The target is an L,D-TPase catalytic domain-containing protein from Pseudomonadota.

Target sequence: MRIAFLFFIFLLSSCSYEKKNYSLLDVKRIYVDKSERKMFLLDDLDGTVAEYDIRLGTNPIGHKIKEGDGKTPEGKYVITWHNPQSKYYKSIRISYPNSDDRKRAAALGVSPGGDIMVHGVDFASYKHHRQKKDWTAGCIAVDNQDMDEIFYNVKDGTEITIVP

Starting binder, a minibinder of 89 residues: QPREMTEEERRMAEQLRQQQRQVLAQNPGDPNLQKQVQDMLEVVDEQEEAEDPVSAREYDTMFDHLMQIVQQAYEERQRRGGGGPPPQQ

Structure prediction before any mutation:
């Protein structure tokens, strides 16, 4: 009874913003540990303010070298834009390829690829995702409820560091 | 960790299935929308027997995702000059 009354009041007063008010987090940078399959949101004191399980590209070991290699990038990048209507629910873009990535790919005569995102999951991929399998072409996938928290707390220009 | 669905989760699953079936019935000529909603319906139908069922928070995001998919299909029809208004009750 009292819990139902409180939810009713919140629904009436929460007029225009997202369903569930995720905590407002003070996010300075993102840290991705590929080997642990973890993403961390860090504040201005490098304290962890959120932590998420992630899935990687189907060939997850090593830095991405070329389009189609199934690898998730390693290194320092920035978040460049937000897509609220991705086919994978929501996404934010990582600035891969950077100048070093482009130079390396050019020296090898290959395309470095691009469109590396942090994104949610579509329902065709849902079973693999829940089985904790790496399933992307190189993007970083998270649960859709985690993607909501990331999407609304991470600004364009936020640094992201991705380590092996 | 095995657990049973809560009553709230069962209610959300039932409501979501009803909306998914309505979307499928009202959009027979949109194979992309049909596949996306059918994939979602299969996930929801499997939850009664799941060892790790979908949570209430996950159902909330599934509902949002369904609404997003339907809106995208409507906007795509409008851009192609499909002519008709969206399906309505």
């Amino acid at each position: 009874m009292r819990i139902a009354f409180l939810f009713f009041i919140f629904l009436l007063s929460s007029c225009s913003y997202e369903k569930k008010n995720y905590s407002l987090l003070d996010v300075k940078r993102i840290y991705v540990d590929k080997s642990e399959r973890k993403m961390f949101l860090l504040d201005d004191l490098d304290g962890t303010v959120a932590e998420y399980d992630i899935r990687l590209g189907t060939n997850p070991i090593g830095h991405k070298i070329k389009e189609g290699d199934g690898k998730t990038p390693e290194g320092k990048y920035v978040i460049t834009w937000h897509n609220p209507q991705s086919k994978y629910y929501k996404s934010i873009r990582i600035s891969y390829p950077n100048s070093d990535d482009r130079k390396r790919a050019a020296a090898l005569g290959v395309s470095p690829g691009g469109d590396i995102m942090v994104h949610g999951v579509d329902f065709a991929s849902y079973k693999h995702h829940r089985q904790k399998k790496d399933w992307t072409a190189g993007c970083i996938a998270v649960d859709n409820q985690d993607m909501d928290e990331i999407f609304y707390n991470v600004k364009d220009g936020t640094e992201i560091t991705i380590v092996p | 960790q095995p657990r049973e669905m809560t009553e709230e989760e069962r209610r959300m699953a039932e409501q979501l299935r009803q909306q998914q079936r309505q979307v499928l019935a009202q959009n027979p000529g949109d194979p992309n929308l049909q596949k996306q909603v059918q994939d979602m319906l299969e996930v929801v139908d499997e939850q009664e027997e799941a060892e790790d069922p979908v949570s209430a928070r996950e159902y909330d995001t599934m509902f949002d995702h369904l609404m997003q998919i339907v809106q995208q299909a409507y906007e795509e029809r409008q851009r192609r000059g499909g002519g008709g208004p969206p399906p309505q009750q």

No measured binding data enter into what follows; the structures and all the effects described are computed predictions.

The first candidate carried two mutations on the binder's third helix, E58M and F63S. In the template, the starting design, binder Glu58 hydrogen-bonded to target Tyr126 and formed a salt bridge with target Arg130, while binder Phe63 had no lasting contact with the target. With E58M and F63S on the binder, predicted affinity decreased sharply relative to the template, which was kept. The model gave no reliable placement for the new side chains. Methionine is uncharged and cannot form a salt bridge with Arg130, which probably contributed, but the pair was never separated.

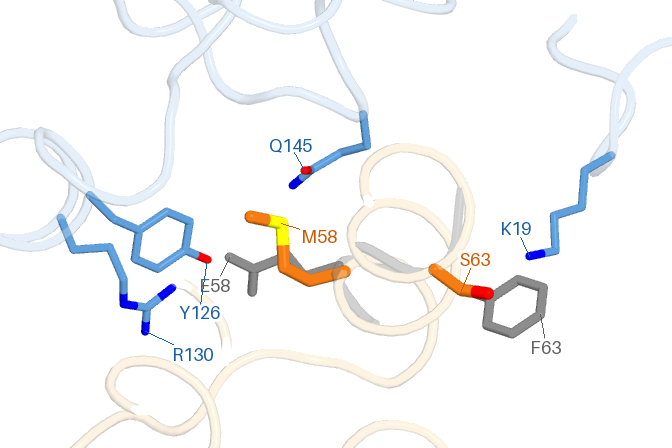
Close-up of E58M and F63S laid onto the earlier design's pose, with the old side chains gray, the new ones orange, and target residues Lys19, Tyr126, Arg130 and Gln145 blue. Here and below, any dashes link polar atoms that lie close in one sampled model; the discussion ignores those that don't recur across predictions.

The next candidate changed two neighbors further along the same helix: D64E and H65N. Binder Asp64 sat near target Asp148, a pairing of like charges, and binder His65 packed against target Tyr89 and Phe123. These changes were made to the binder together, and the predicted outcome for binding was a steep decline, so the template stayed as it was. No dependable pose emerged. D64E keeps the negative charge near Asp148, whereas H65N removes an aromatic ring that had lain against two others; the second loss may matter more, though the test cannot split them.

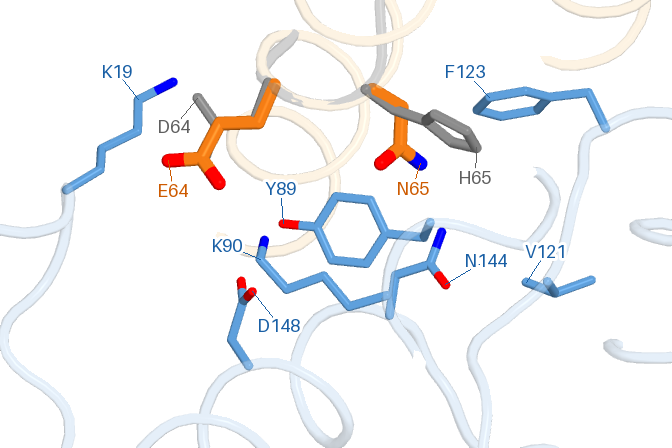
Close-up of H65N and D64E laid onto the earlier design's pose, with target residues Lys19, Tyr89, Lys90, Val121, Phe123, Asn144 and Asp148.

H65I then changed position 65 alone. The histidine being replaced was the same one, packed between target Tyr89 in a loop and target Phe123 in a helix. With H65I in place, predicted binding to the target was much weaker than for the template, which was retained. The interface could not be placed with confidence, so any new isoleucine contacts are unknown. Isoleucine is greasy but neither aromatic nor polar, which suggests that bulk and hydrophobicity alone do not replace histidine here.

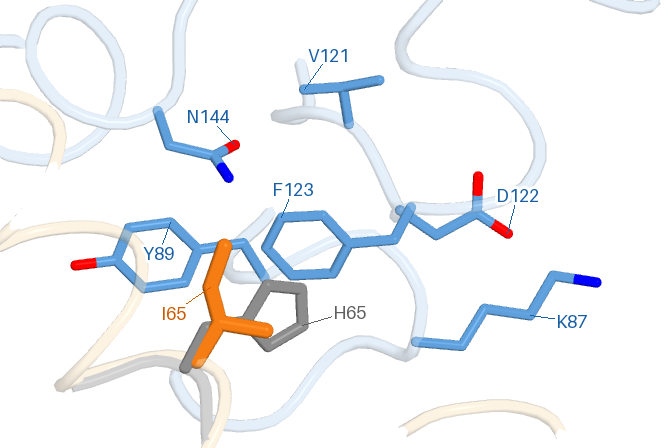
Close-up of H65I laid onto the earlier design's pose, with target residues Lys87, Tyr89, Val121, Asp122, Phe123 and Asn144.

M40L was a single mutation on the binder's second helix, where Met40 packed against target Phe123. M40L in the binder strengthened predicted binding to the target, and the candidate became the new template. Leu40 still packed against Phe123, but the pose shifted and binder Met62 gave up its own contact with that phenylalanine. Leucine keeps the surface hydrophobic in a more compact, branched form, which may suit Phe123 better; the contact list itself shows no clear gain.

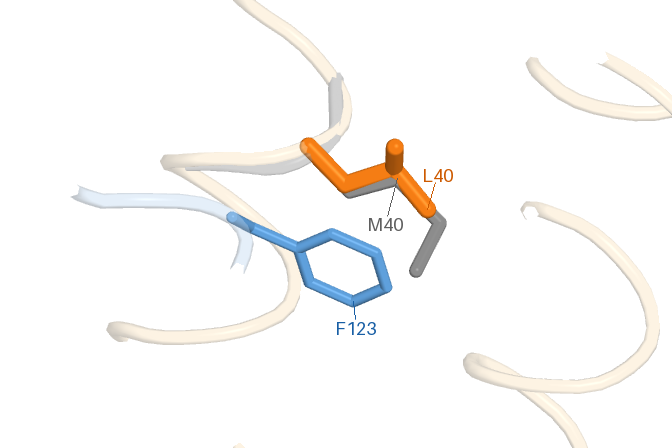
Close-up of M40L, with the old binder laid onto the new pose and target residue Phe123 shown.

T61H came next, on the third helix. Binder Thr61 packed against target Asn144 and Gln145, two neighboring polar residues. Summary for T61H: a large predicted setback, and the M40L design remained the template. The modelled complex lost its confident placement, leaving no trustworthy histidine contacts to describe. Histidine is considerably larger than threonine, so crowding against Asn144 and Gln145 is a plausible cause.

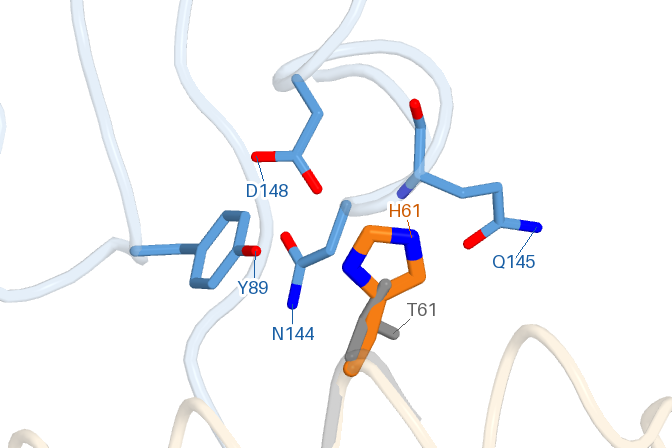
Close-up of T61H laid onto the earlier design's pose, with target residues Tyr89, Asn144, Gln145 and Asp148.

Another double candidate joined Q19M on the first helix to Q68R on the third. Binder Gln19 had no steady target contact, while the side chain of binder Gln68 hydrogen-bonded to the backbone of target Tyr89. With Q19M and Q68R on the binder, predicted affinity increased relative to the template, and both mutations were carried forward. Arg68 hydrogen-bonded to the backbone of target Pro84, Ser86 and Tyr89 and packed against Gln85 and Tyr89, whereas Met19 only grazed Leu12. The pose also moved: binder Ser55 and the backbone of Glu58 gained hydrogen bonds to target Gln145, and Glu58 now packed on Tyr126, while the Asp52 salt bridge with Arg130 and the Gln72 hydrogen bond to the Gln85 backbone disappeared. Arginine's longer, hydrogen-bond-rich side chain probably helped in this loop, but Q19M was not tested apart from it.

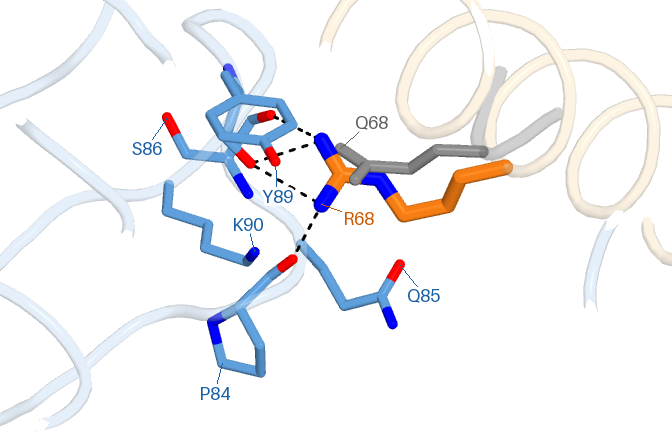
Close-up of Q68R, with target residues Pro84, Gln85, Ser86, Tyr89 and Lys90.

D60M altered the third helix at a residue that had no steady target contact in the new template. This mutation was made to the binder alone, and the predicted outcome for binding was a marked decline; the template was not replaced. Met60 came only marginally near target Glu18. Elsewhere, Ser55 and the Glu58 backbone lost their hydrogen bonds to Gln145, and Glu58 exchanged its packing on Tyr126 for packing on Gln145. Arg68 added a contact with target Lys90. Replacing a charged residue with a hydrophobic one that finds no real partner may be unfavorable, and the disturbed contacts around Gln145 fit the weaker prediction.

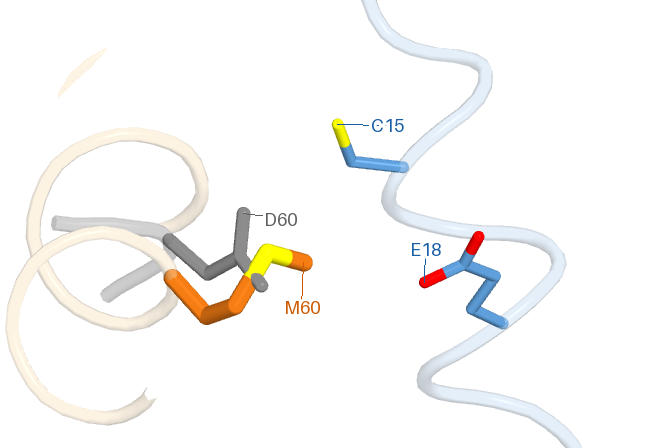
Close-up of D60M, with target residues Cys15 and Glu18.

V54D affected the loop leading into the third helix, where binder Val54 packed against target Arg130. With V54D in place, predicted binding was far weaker than for the template, which stood. No firm pose was obtained for Asp54. A negative charge near Arg130 might have been expected to help, so charge does not explain the result; loss of valine's hydrophobic packing is one possible reason.

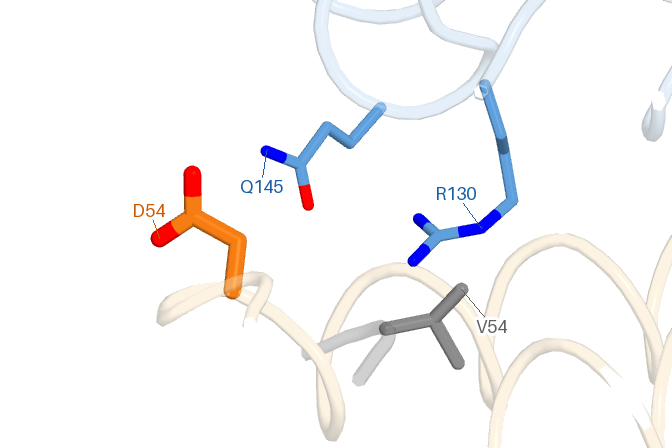
Close-up of V54D laid onto the earlier design's pose, with target residues Arg130 and Gln145.

L40D returned to the second helix, replacing the leucine that packed against target Phe123. L40D in the binder greatly weakened predicted binding to the target, and Leu40 was kept in the template. The model could not position the altered interface reliably. Aspartate is small and charged, a poor match for the hydrophobic ring of Phe123, and this is the likely reason.

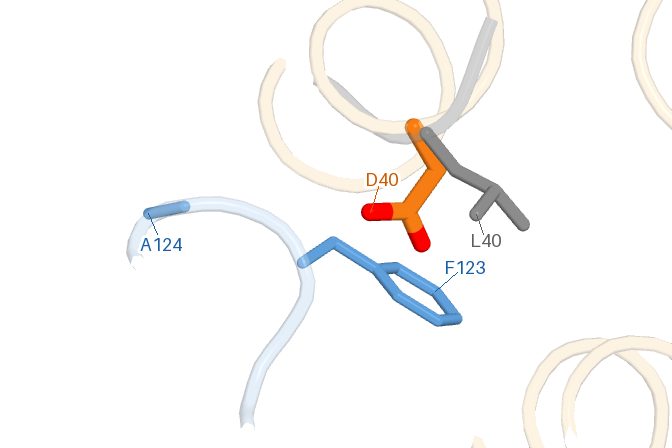
Close-up of L40D laid onto the earlier design's pose, with target residues Phe123 and Ala124.

E14Q exchanged a charged residue for a neutral one of similar size on the first helix. Binder Glu14 had no steady contact with the target. Summary for E14Q: a neutral change by prediction, and the template was left alone. Gln14 likewise made no steady contact. Binder Tyr74 lost its packing on target Phe5, yet the predicted strength hardly moved. The position seems to lie outside the working interface, so its charge probably matters little to binding.

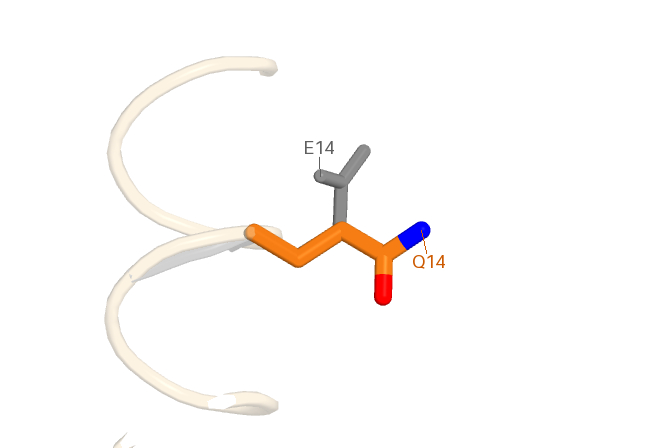
Close-up of E14Q, with the old binder laid onto the new pose and no target residue close enough to be drawn.

The following candidate paired R57A with E58K at the start of the third helix. Binder Arg57 packed on target Gln145. Binder Glu58 hydrogen-bonded to and packed on Tyr126, and both its side chain and its backbone hydrogen-bonded to Gln145, although it also lay near the like-charged Asp143. With R57A and E58K on the binder, predicted affinity fell steeply relative to the template, which was retained. There was no credible pose from which to read new contacts. Alanine is too short to replace much of arginine's packing, and lysine reverses the charge at 58; either could be responsible.

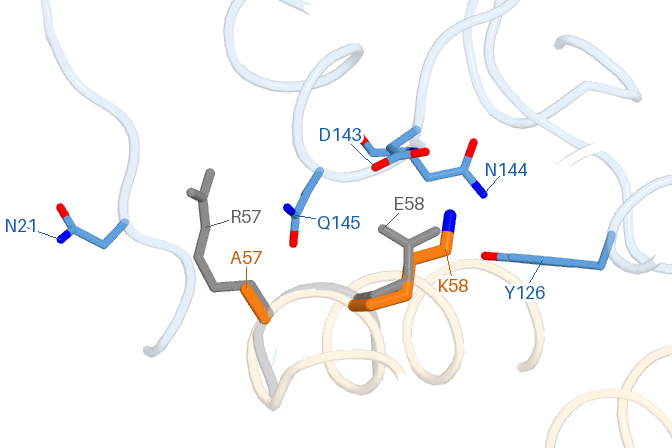
Close-up of E58K and R57A laid onto the earlier design's pose, with target residues Asn21, Tyr126, Asp143, Asn144 and Gln145.

E58D and Q72H were combined next, both on the third helix. Glu58 held the same contacts with Tyr126 and Gln145, while binder Gln72 made only slight contact with target Gln85. The two changes were made to the binder at once, and the predicted outcome for binding was a severe decline, leaving the template in place. The new side chains had no well-defined placement. Aspartate preserves the negative charge but is shorter, so reach may matter at 58 as well as charge; the contribution of Q72H remains unknown.

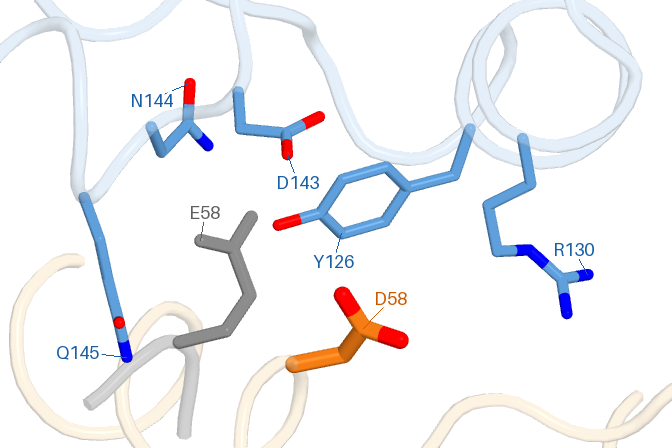
Close-up of E58D, with target residues Tyr126, Arg130, Asp143, Asn144 and Gln145.

Two tyrosines were introduced in the next candidate, Q47Y on the second helix and T61Y on the third. Binder Gln47 scarcely met target Arg130, whereas Thr61 packed against Tyr89, Asn144 and Gln145. With Q47Y and T61Y in place, predicted binding was much weaker than for the template, which did not change. The computed pose was too uncertain to assign contacts to either tyrosine. At position 61, a much larger side chain again replaced threonine, consistent with limited room there, though Q47Y may share the blame.

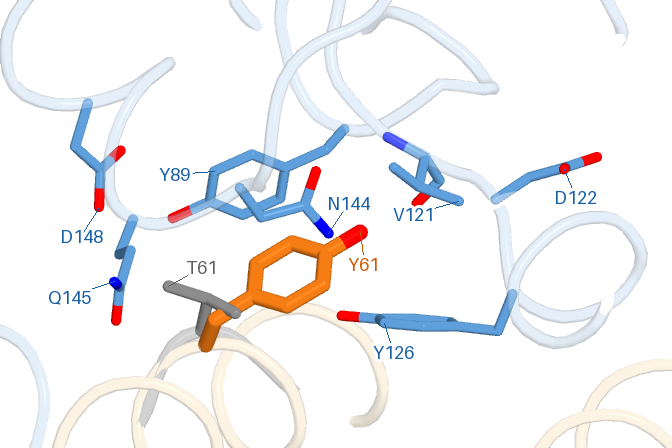
Close-up of T61Y laid onto the earlier design's pose, with target residues Tyr89, Val121, Asp122, Tyr126, Asn144, Gln145 and Asp148.

E58R and H65F then changed two contact residues of the third helix together. Glu58 engaged Tyr126 and Gln145, and His65 packed against Tyr89 and Phe123. E58R with H65F in the binder strongly weakened predicted binding to the target, and neither was carried forward. Their new contacts could not be resolved. E58R reverses the charge, while H65F keeps an aromatic ring but loses histidine's polarity, so the charge reversal is the more obvious suspect, though not a proven one.

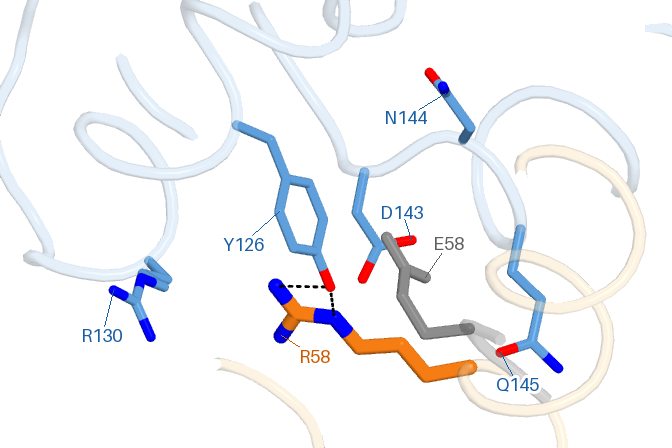
Close-up of E58R, with target residues Tyr126, Arg130, Asp143, Asn144 and Gln145.

Q36F and V43F placed two phenylalanines on the second helix. Binder Gln36 only brushed target Phe123, and binder Val43 packed against target Tyr126. Summary for Q36F with V43F: a large predicted setback, so the template stayed. Here the pose was readable: Phe36 packed on Phe123 and Phe43 kept the contact with Tyr126. Asp52 also regained its salt bridge with Arg130. However, Asp39 no longer packed on Ala124, and the hydrogen bonds from Ser55 and the Glu58 backbone to Gln145 were gone. Added bulk may have shifted the helix at the expense of those contacts, but the contacts alone do not account for so large a drop.

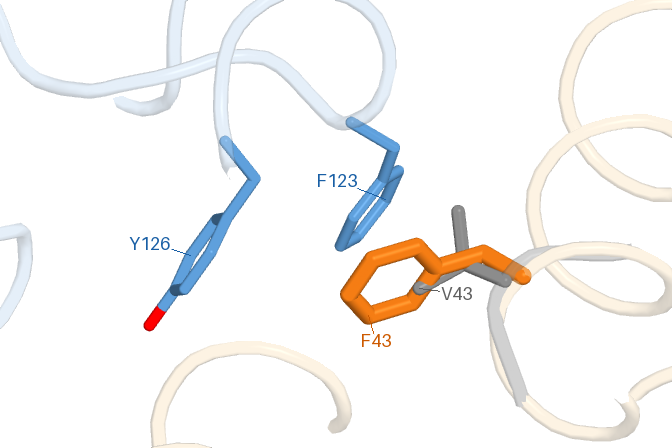
Close-up of V43F, with the old binder laid onto the new pose and target residues Phe123 and Tyr126 shown.

E58L and H65W again altered both third-helix positions. The outgoing glutamate held Tyr126 and Gln145, and the outgoing histidine lay against Tyr89 and Phe123. With E58L and H65W on the binder, predicted affinity was greatly decreased relative to the template, which was kept. The resulting interface had no reliable geometry. Leucine lacks glutamate's charge and hydrogen-bonding ability, and tryptophan is larger than histidine; either change could have done the damage.

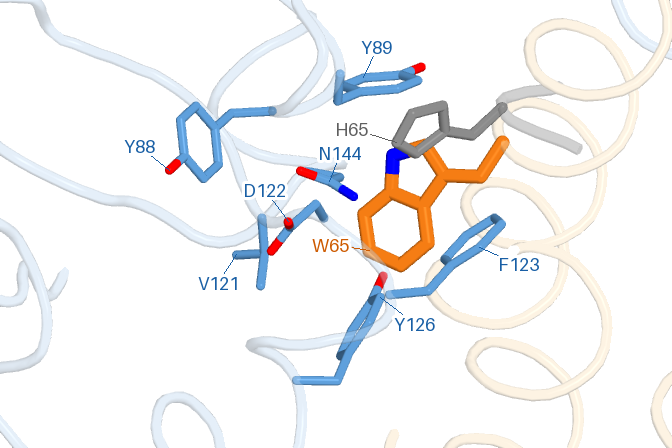
Close-up of H65W laid onto the earlier design's pose, with target residues Tyr88, Tyr89, Val121, Asp122, Phe123, Tyr126 and Asn144.

The last candidate combined V54R in the loop with E58Y on the third helix. Val54 packed against target Arg130, and Glu58 made its contacts with Tyr126 and Gln145. Both mutations were made to the binder, and the predicted outcome for binding was a pronounced decline, so the template remained. Neither new residue could be placed convincingly. V54R sets a positive charge near the positively charged Arg130, and E58Y removes a negative one, so repulsion and lost polar contacts are both plausible.

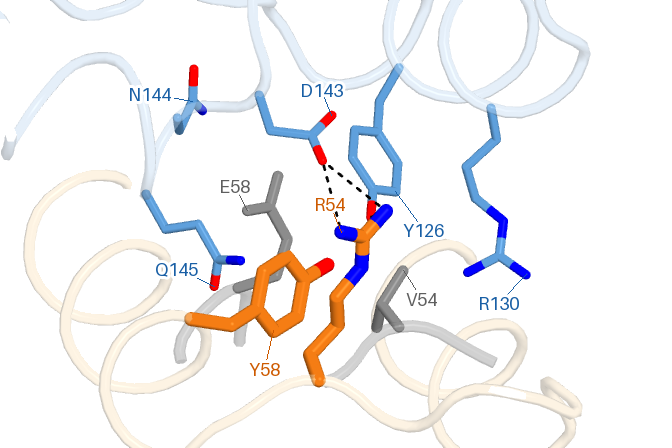
Close-up of E58Y and V54R, with target residues Tyr126, Arg130, Asp143, Asn144 and Gln145.

The best design overall carried M40L, Q19M and Q68R, and its predicted binding was far stronger than that of the starting binder.

Final binder sequence: QPREMTEEERRMAEQLRQMQRQVLAQNPGDPNLQKQVQDLLEVVDEQEEAEDPVSAREYDTMFDHLMRIVQQAYEERQRRGGGGPPPQQ

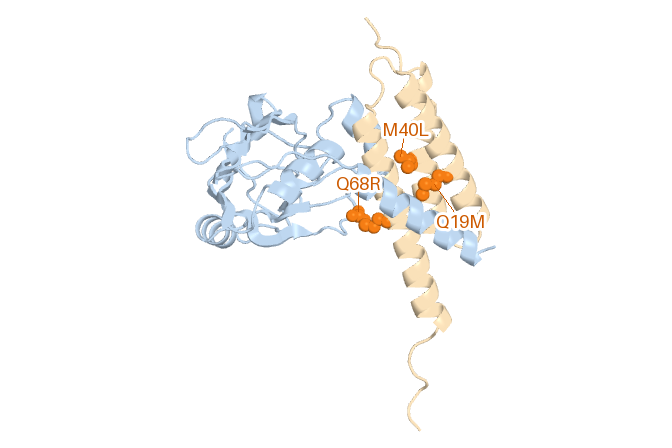
The whole final complex, with the target pale blue, the binder pale orange, and side chains that differ from the start shown as orange spheres.

The predictions favor a binder that sets its second and third helices against target Phe123 and Tyr126, and reaches the loop from Pro84 to Tyr89 with a long polar side chain. Position 40 wants a compact hydrophobic residue against Phe123: leucine was preferred to methionine, and aspartate was strongly disfavored. Position 68 appears to suit arginine, which engages the loop's backbone, although its gain came together with Q19M.

Position 58 is best left as glutamate, facing Tyr126 and Gln145. Methionine, lysine, aspartate, arginine, leucine and tyrosine all accompanied large predicted losses, but always beside a second mutation, so the case is consistent rather than isolated. Histidine is favored at 65, between Tyr89 and Phe123. Isoleucine failed there by itself, while asparagine, phenylalanine and tryptophan were tested only in pairs. At 61, small threonine is preferred: histidine alone was poorly predicted, as was tyrosine alongside Q47Y.

Valine at 54 should stay, since aspartate alone was unfavorable and arginine did no better in combination. Aspartate at 60 is also worth keeping, even without a steady contact of its own, because methionine there was costly. Extra aromatic bulk at 36 and 43 together is best avoided. Position 14 looks tolerant, at least of glutamine, and offers a freer place for changes made for other reasons.